Antibody Fv variants against an XRE family transcriptional regulator from Lactobacillaceae

Target sequence: MFIHMETNNKAETIKSWLANHRDLETQGSLAKHFGRSTTFVNLSLNKRMTTKGAESLVTEIYEYLHEKYGI

Starting Fv, numbered sequentially along each chain: VH: EVKLEESGGGLVQPGGSMKLSCAASGFTFSRSFMNWVRQSPEKGLEWVAEIYNKALKYAIYYAESVKERFTILRDDSKSSVYLQMNSLRAEDTGIYYCSREQPDDSDPDRLFLGVWGAGTTVTVSS VL: DIQMTQSPTSLSASVGETVTITCRTSENINNDLTWYQQKQGKSPQVLVYNAATLEDGVPSRFSGSGSGTQYSLKINSLQPEDFGTYYCQHSSDKGSTFGGGTKLEIK

This is the structural model for those sequences.
């Protein structure tokens, strides 16, 4: 429950940040970086897929953006 | 022309079964996400089921109201999606649409039920 | 499940008026909301996706707005062809949810 709640907050933060920083990263550039389809990134960030793989990807994206851009 | 055509509806008694079909043409069916949505005067539009594409391992989701009674199936070689409905109830009465979501990697936020058939009517009545 | 509460249930307006239809959600959906128009006897058609992005071919008198848990569809300068029923919609890991619909009747 706690981990799922943090992943939901991370997804919201990532989406809000991407909407305001399109020149820096997009769902497509993140998909390329992590070797995943843009469709799967989109479904994961929008909580249409919440499998362990989707939740792990959201966490990896958040940590990447946090380290690189300080989000 | 992108087109979806439903068939197989009709009158059925409560507890009965019925299989709906949807034939697709004019697009790459195998990449699409396919959905069944029903409509009644009482509830308006009500989503029923979704089946994802092969890349997402044909993942399937159902509305709670139909879970374990309905089965969505797809056959990419025939560009078709199906809905097997069992243990039908009066509240399952409505117009059943198949509908397409088309993922687009260049505009990933553009994901919605963009193509609909004309619908097939299911009436569950004793 | 996410609850979608659409208001008003029905609305009468004259040609040329501006109308607003509202959709409230039980939790933040981060602009992941679609508006559909359904004319009598037809299947639904997309107007707006991602809360505010107008679909190609939709007249500019339609606009979407909102964020968080409250979203709106605005129709400026209402035309006779805008008569019909409007639905909001959101999808999640528990499936898709539609609002209850708004019937728009022309006076």
């Amino acid at each position: 429950m706690f981990i799922h709640m943090e992943t939901n907050n991370k997804a919201e933060t990532i989406k809000s940040w991407l909407a305001n920083h399109r020149d820096l990263e997009t769902q497509g550039s993140l998909a390329k970086h992590f070797g995943r389809s843009t469709t799967f990134v989109n479904l994961s960030l929008n909580k249409r897929m919440t499998t362990k793989g989707a939740e792990s990807l959201v966490t990896e994206i958040y940590e990447y953006l946090h380290e690189k851009y300080g989000i | 022309e992108v087109k979806l055509e439903e068939s197989g509806g009709g009158l059925v008694q409560p507890g009965g079964s019925m299989k709906l079909s949807c034939a697709a043409s004019g697009f790459t069916f195998s990449r699409s996400f396919m959905n069944w949505v029903r409509q009644s005067p009482e509830k308006g539009l009500e989503w029923v089921a979704e089946i994802y594409n092969k890349a997402l391992k044909y993942a399937i989701y159902y509305a709670e109201s139909v879970k374990e009674r309905f089965t969505i199936l797809r056959d990419d070689s025939k560009s078709s999606v199906y809905l097997q409905m069992n243990s039908l109830r009066a509240e399952d009465t409505g117009i059943y649409y198949c509908s397409r979501e088309q993922p687009d990697d260049s505009d990933p936020d553009r994901l919605f039920l963009g193509v609909w058939g004309a619908g097939t009517t299911v009436t569950v009545s004793s | 499940d996410i609850q979608m509460t659409q208001s008003p249930t029905s609305l009468s307006a004259s040609v040329g008026e501006t109308v607003t239809i509202t959709c409230r959600t039980s939790e933040n959906i981060n602009n992941d909301l679609t508006w559909y128009q359904q004319k009598q006897g037809k299947s639904p058609q997309v107007l707006v996706y991602n809360a505010a992005t107008l679909e190609d071919g939709v007249p500019s008198r339609f606009s979407g707005s909102g964020s968080g848990t409250q979203y709106s569809l605005k129709i400026n300068s209402l035309q006779p062809e805008d008569f019909g029923t409007y639905y909001c919609q959101h999808s999640s890991d528990k499936g898709s949810t539609f609002g209850g619909g708004t019937k728009l009747e022309i006076k």

All structures and effects described here are computed predictions, and none has been confirmed by experiment.

VH P103Q with VL N30Y sent computed binding far down, and the variant had no reliable pose. In the starting template, VH Pro103 had rested on target Thr39, while VL Asn30 lay against target Glu12 and Lys15. Loss of proline's rigidity in CDR-H3 or crowding by tyrosine could have been responsible.

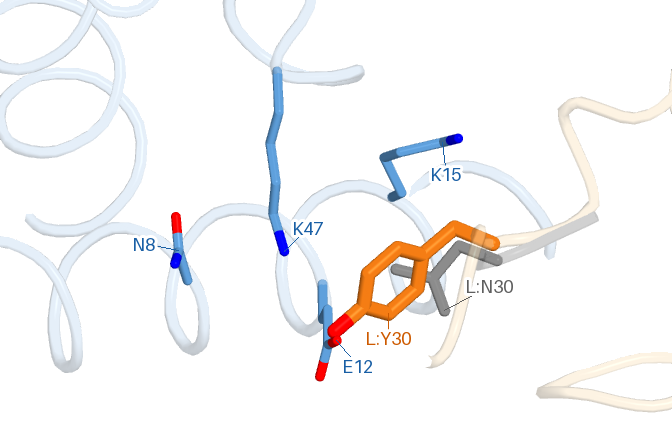
VL N30Y laid onto the earlier pose near target Asn8, Glu12, Lys15 and Lys47, with the old side chain gray, the new one orange and target residues blue. Only one of the repeated predictions is pictured each time, with dashes for its possible hydrogen bonds; the description keeps to bonds found in a majority of the models.

VH F33Y with VL S91K gave a much poorer predicted binder that could not be placed with confidence. VH Phe33 had covered target Thr39 and Leu43, and VL Ser91 had touched target Arg48. A hydroxyl may have suited the first site badly, and lysine may have been repelled at the second.

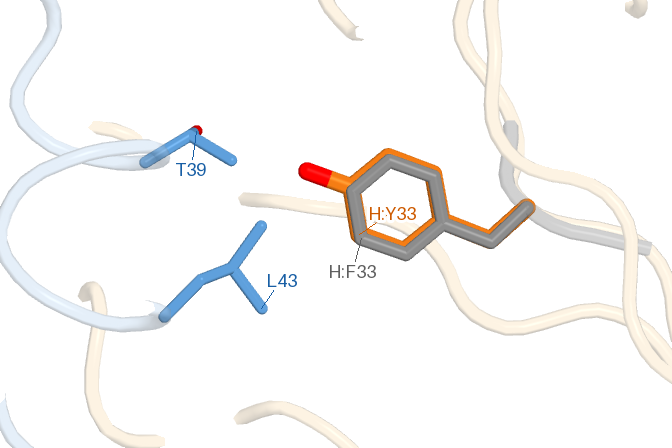
VH F33Y laid onto the earlier pose beside target Thr39 and Leu43.

VH P103S/L111P was predicted to be very harmful, again leaving the pose uncertain. VH Pro103 had contacted target Thr39, whereas VH Leu111 only grazed target Leu43 and Arg48. Removing one proline and adding another may have reshaped CDR-H3.

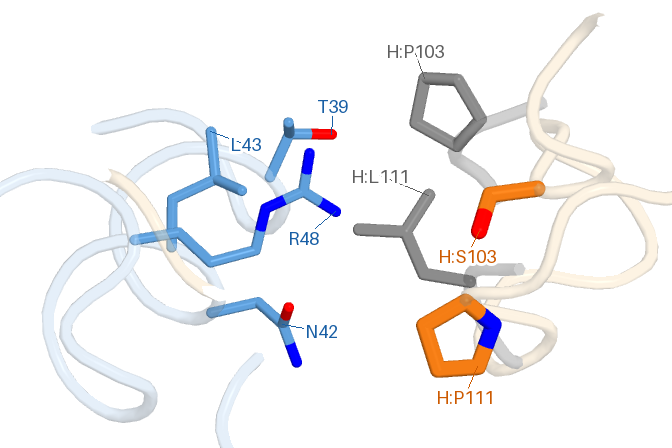
VH P103S/L111P laid onto the earlier pose near target Thr39, Asn42, Leu43 and Arg48.

VL S91N/D93S was predicted to be harmless but no improvement, so the template stayed. VL Asn91 met target Arg48 as serine had. VL Ser93 still touched target Thr50 but lost the hydrogen bond to it, and its backbone paired with target Arg48 instead of Lys47. These CDR-L3 positions appeared to tolerate small, neutral polar residues.

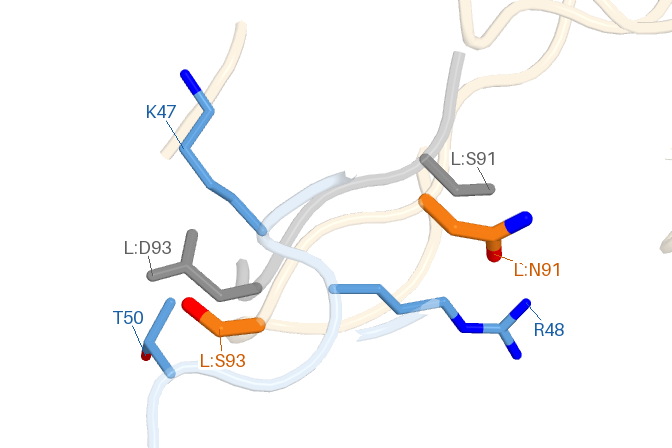
VL S91N/D93S beside target Lys47, Arg48 and Thr50.

VH Y52W/P108T underperformed in silico, and the Fv adopted a different pose. VH Tyr52 had packed against target Leu43 and hydrogen-bonded to Arg48, but tryptophan lay against target Lys52. VH Pro108 had sat on target Thr38 and Asn42, but threonine merely brushed target Met49. Either the larger ring or the altered loop could have displaced the binder.

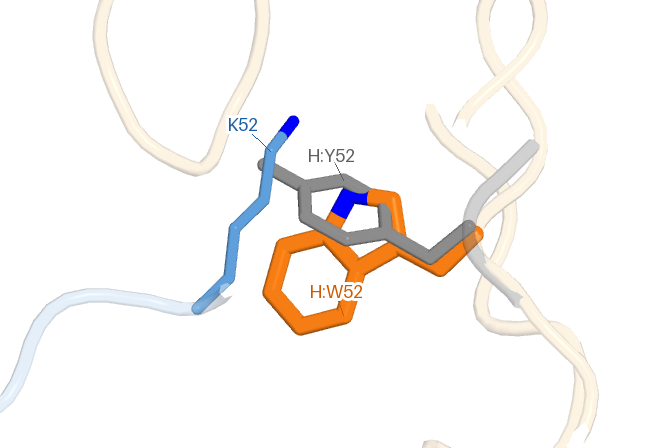
VH Y52W near target Lys52, with the old binder laid onto the new pose.

With VH D105N/D109S, computed binding fell steeply and no dependable pose emerged. VH Asp105 had hydrogen-bonded to the side chain and backbone of target Thr39, and VH Asp109 to target Asn42. Carboxylates are good acceptors for such polar groups, and removing both may have cost CDR-H3 its hold.

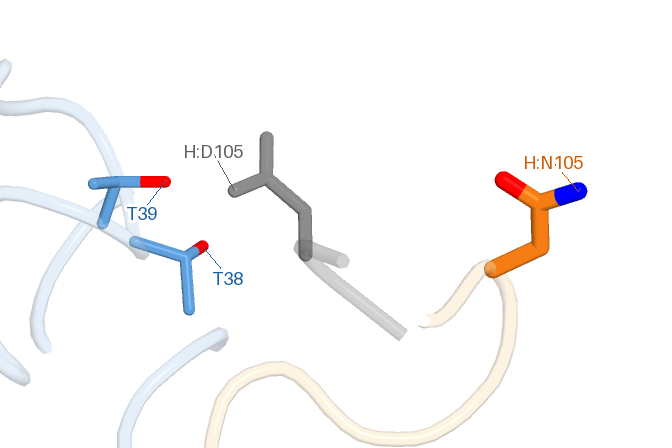
VH D105N laid onto the earlier pose beside target Thr38 and Thr39.

VL D32Q/S96T gave a better predicted binder and became the template. VL Asp32 had hardly reached target Lys15 and Asn46, whereas the longer, neutral glutamine settled against Asn46. Neither residue at VL 96 made lasting contact with the target. The new packing was a plausible cause, though an indirect contribution from threonine could not be excluded.

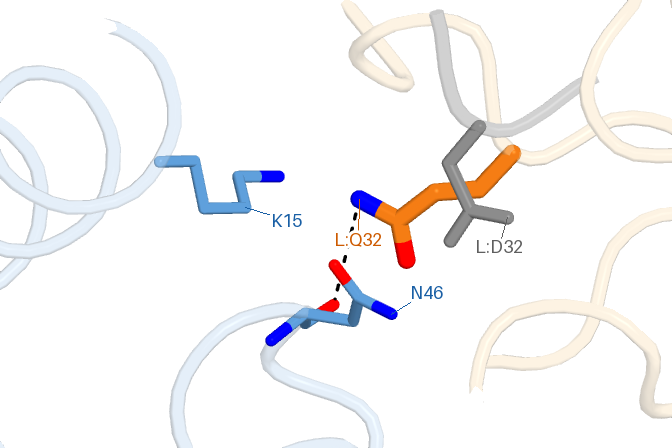
VL D32Q beside target Lys15 and Asn46.

VL Q32T/D93N outperformed that template in silico and replaced it, with VL Thr96 carried along. VL Thr32 kept the contact with target Asn46, so glutamine's length was apparently unnecessary. VL Asn93 retained aspartate's packing and hydrogen bond with target Thr50, and restored a backbone hydrogen bond to target Lys47 that the previous template lacked.

The contacts of VH shifted too. Its Pro108 and Asp109 reached target Gln27, and the Pro108 backbone bonded to target Asn42. Meanwhile VH Asp105 lost its hydrogen bonds to target Thr39, and VH Leu56 left target Phe40. The gain may have come from this overall reseating.

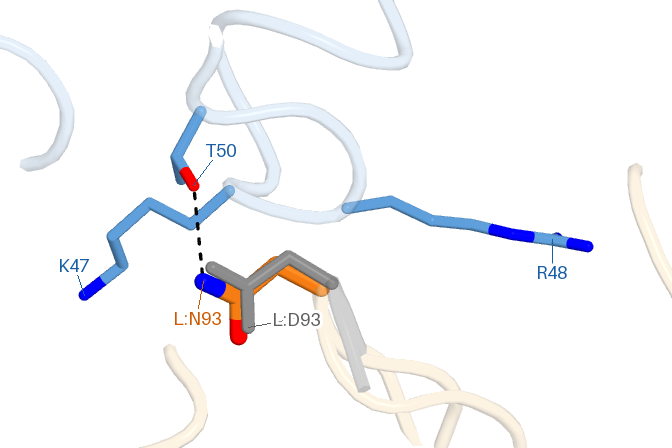
VL D93N beside target Lys47, Arg48 and Thr50.

VL S92W/N93W was expected to hurt. VL Ser92 had only skimmed target Lys47 and Arg48, and its tryptophan replacement reached target Glu12 and Asn46. VL Trp93 leaned on target Lys47 but gave up asparagine's hydrogen bonds. VH Asp109 also lost target Gln27, and VL Ser91 lost target Arg48. Added packing, including VH Tyr61 on target Met49, seemingly did not repay those losses.

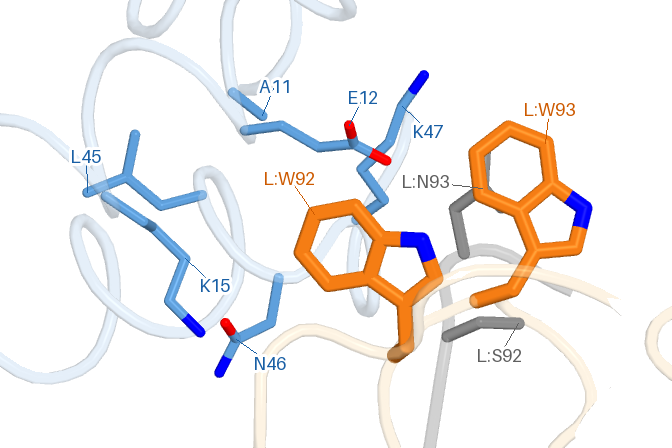
VL S92W/N93W near target Glu12, Asn46 and Lys47, with the old binder laid onto the new pose.

Computed binding dropped sharply for VH L56Y/D105G, whose placement was unreliable. VH Leu56 had made a hydrophobic match with target Leu43 and Met49, and VH Asp105 had rested on target Thr38. Tyrosine may have been too bulky, or glycine may have loosened CDR-H3.

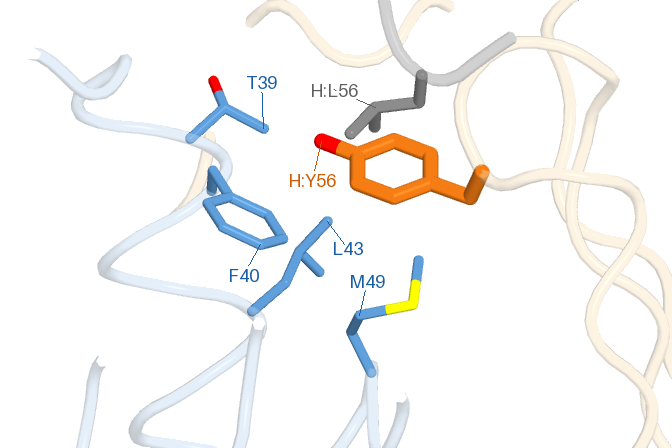
VH L56Y near target Thr39, Phe40, Leu43 and Met49.

VH Y52M with VL S91E made a poorer predicted binder. VH Met52 preserved the packing against target Leu43 and Met49 but could not replace tyrosine's hydrogen bond to target Arg48, and VH Leu56 slipped off Met49. VL Glu91 formed a salt bridge with Arg48. That arginine already paired with VH Glu50 and Glu101 in the template, so another acid may have added little.

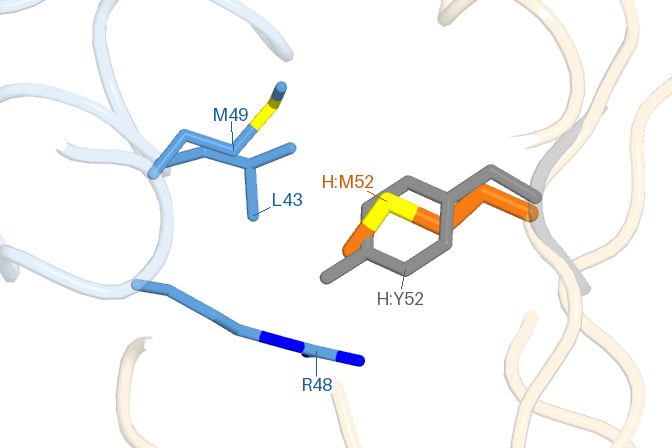
VH Y52M beside target Leu43, Arg48 and Met49.

VH F33Y with VL S92Q underperformed badly in silico. VH Tyr33 kept target Leu43 but lost Thr39, while VL Gln92 gained a firmer contact with target Lys47. VH Asp105 recovered its hydrogen bonds to Thr39, yet VH Pro103, Pro108 and Leu56 parted from target Thr39, Gln27 and Met49, respectively. Both variants containing F33Y had fared very poorly, which cast suspicion on the hydroxyl without isolating it.

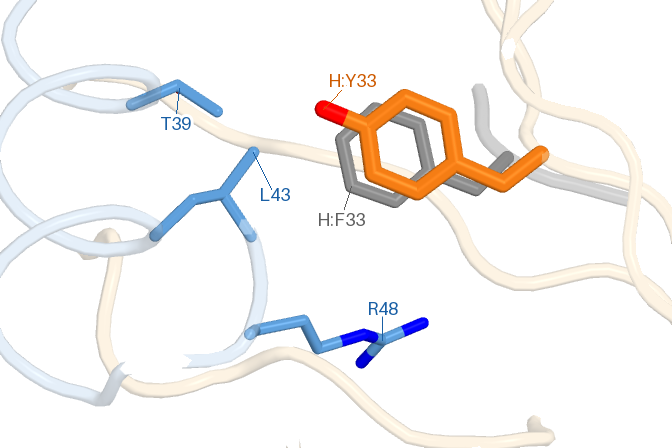
VH F33Y beside target Thr39, Leu43 and Arg48.

VL N93S/T96S left computed binding about level, and the template was retained. VL Ser93 kept the backbone bond to target Lys47 and the packing on Thr50, losing the hydrogen bond to Thr50. VL 96 still had no steady partner. That lost bond therefore seemed dispensable.

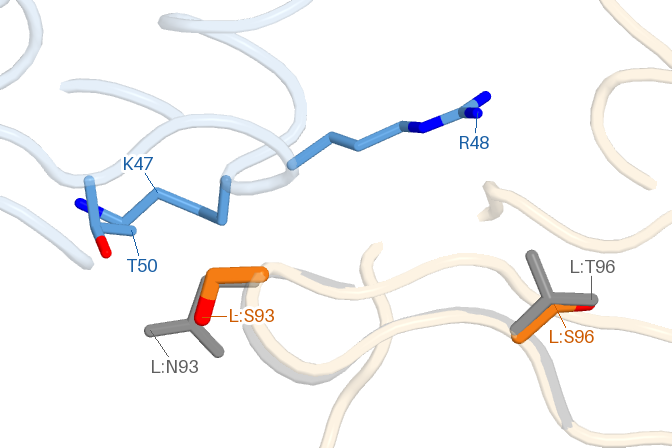
VL N93S/T96S with target Lys47, Arg48 and Thr50.

VH L56H/P108Y was expected to hurt greatly and yielded no trustworthy pose. VH Leu56 had lain on target Leu43 and Met49, a surface probably less suited to polar histidine. VH Pro108 had nestled among target Gln27, Thr38 and Asn42, where tyrosine may not have fitted.

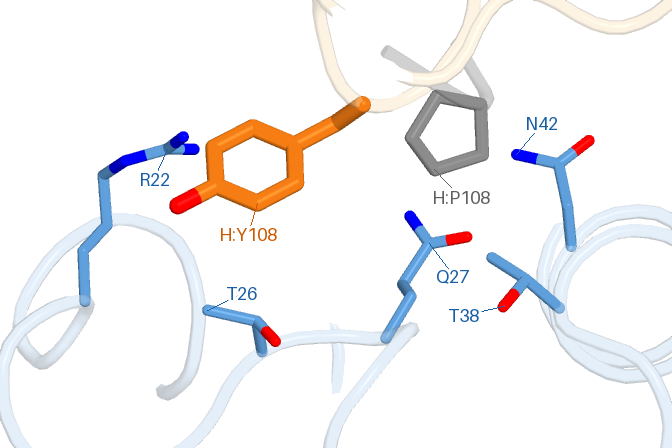
VH P108Y laid onto the earlier pose near target Arg22, Thr26, Gln27, Thr38 and Asn42.

VH Y52L with VL S91R was a far poorer predicted binder, with its position on the target unresolved. Leucine lacked the hydroxyl through which VH Tyr52 had bonded to target Arg48, and arginine put a positive charge where VL Ser91 had touched that same residue. Both changes plausibly disturbed its recognition.

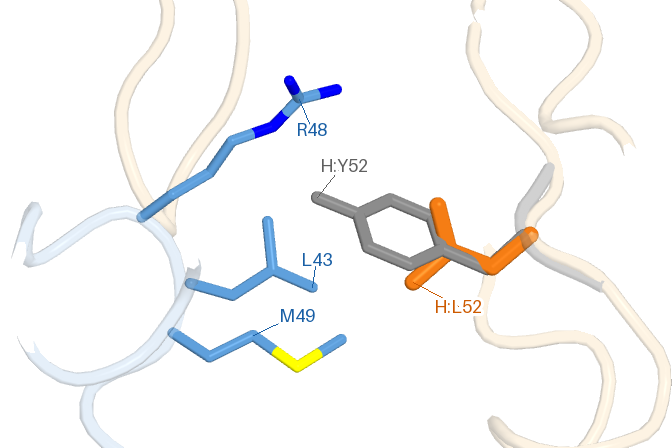
VH Y52L laid onto the earlier pose beside target Leu43, Arg48 and Met49.

VH Y52R with VL S92I was predicted to be strongly harmful, and the pose shifted. VH Arg52 abandoned tyrosine's partners and lay close to target Lys52, a likely repulsive pairing. VL Ile92 lacked even serine's faint contacts. VH Asp109 lost its bonds to target Gln27 and Asn42, and VH Pro108 left target Thr38, suggesting that the disruption had spread to CDR-H3.

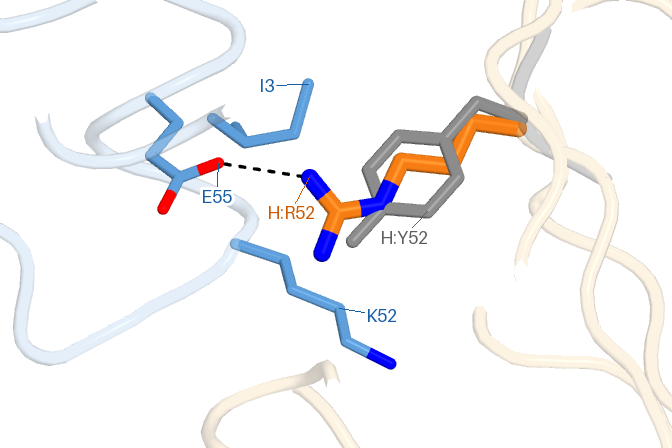
VH Y52R near target Ile3, Lys52 and Glu55, with the old binder laid onto the new pose.

For VH Y52F with VL S91G, computed binding went down by a wide margin. VH Phe52 still covered target Leu43 and Met49 but had no hydroxyl for target Arg48, which VL Gly91 scarcely touched. Further away, the bonds from VH Pro108 to target Asn42 and VH Asp109 to target Gln27 disappeared, as did VL Asn30's contact with target Glu12. Hydrophobic packing at VH 52 seemed insufficient, although glycine may have shared the blame.

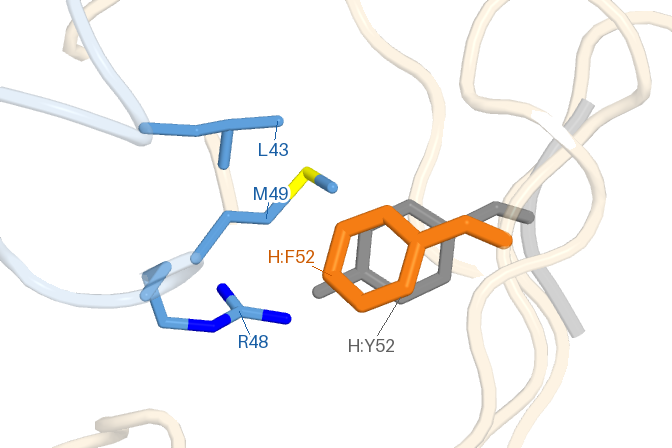
VH Y52F beside target Leu43, Arg48 and Met49.

The best design was the template that arose from VL Q32T/D93N. It differed from the start by VL D32T/D93N/S96T, with VH untouched, and was a far better predicted binder with a confidently modelled interface.

Final sequences: VH: EVKLEESGGGLVQPGGSMKLSCAASGFTFSRSFMNWVRQSPEKGLEWVAEIYNKALKYAIYYAESVKERFTILRDDSKSSVYLQMNSLRAEDTGIYYCSREQPDDSDPDRLFLGVWGAGTTVTVSS VL: DIQMTQSPTSLSASVGETVTITCRTSENINNTLTWYQQKQGKSPQVLVYNAATLEDGVPSRFSGSGSGTQYSLKINSLQPEDFGTYYCQHSSNKGTTFGGGTKLEIK

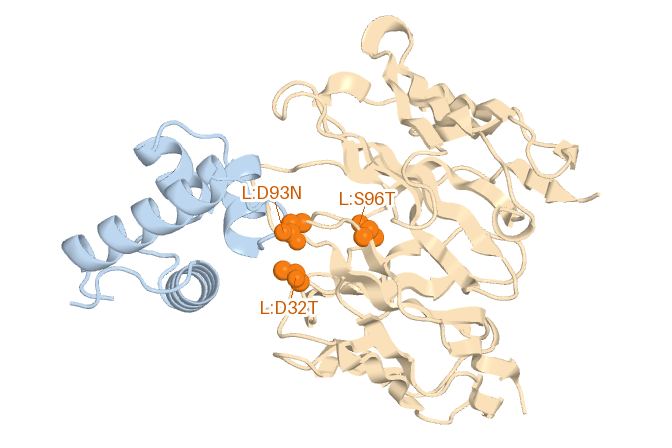
The whole final complex, with the target pale blue, the binder pale orange and side chains that differ from the start as orange spheres.

The predictions favored a binder that surrounds target Arg48 with acids at VH 50 and 101, a tyrosine hydroxyl at VH 52 and a small polar residue at VL 91. They favored VH Phe33, Tyr52 and Leu56 over the largely hydrophobic patch formed by target Thr39, Leu43 and Met49. Along target Gln27, Thr38, Thr39 and Asn42, they preferred CDR-H3 as it began, with prolines at 103 and 108 and aspartates at 105 and 109.

The room for predicted improvement lay in VL. A neutral polar residue suited position 32 against target Asn46, and asparagine or serine suited position 93 beside target Lys47 and Thr50, while VL Asn28 and Asn30 met target Glu12 and Lys15. The predictions argued against positive charge near target Arg48, replacing VH Tyr52, adding a hydroxyl at VH 33, moving the CDR-H3 prolines, and placing large rings at VH 56 or VL 92 and 93. Since substitutions always came in pairs, each single-position preference remained an inference.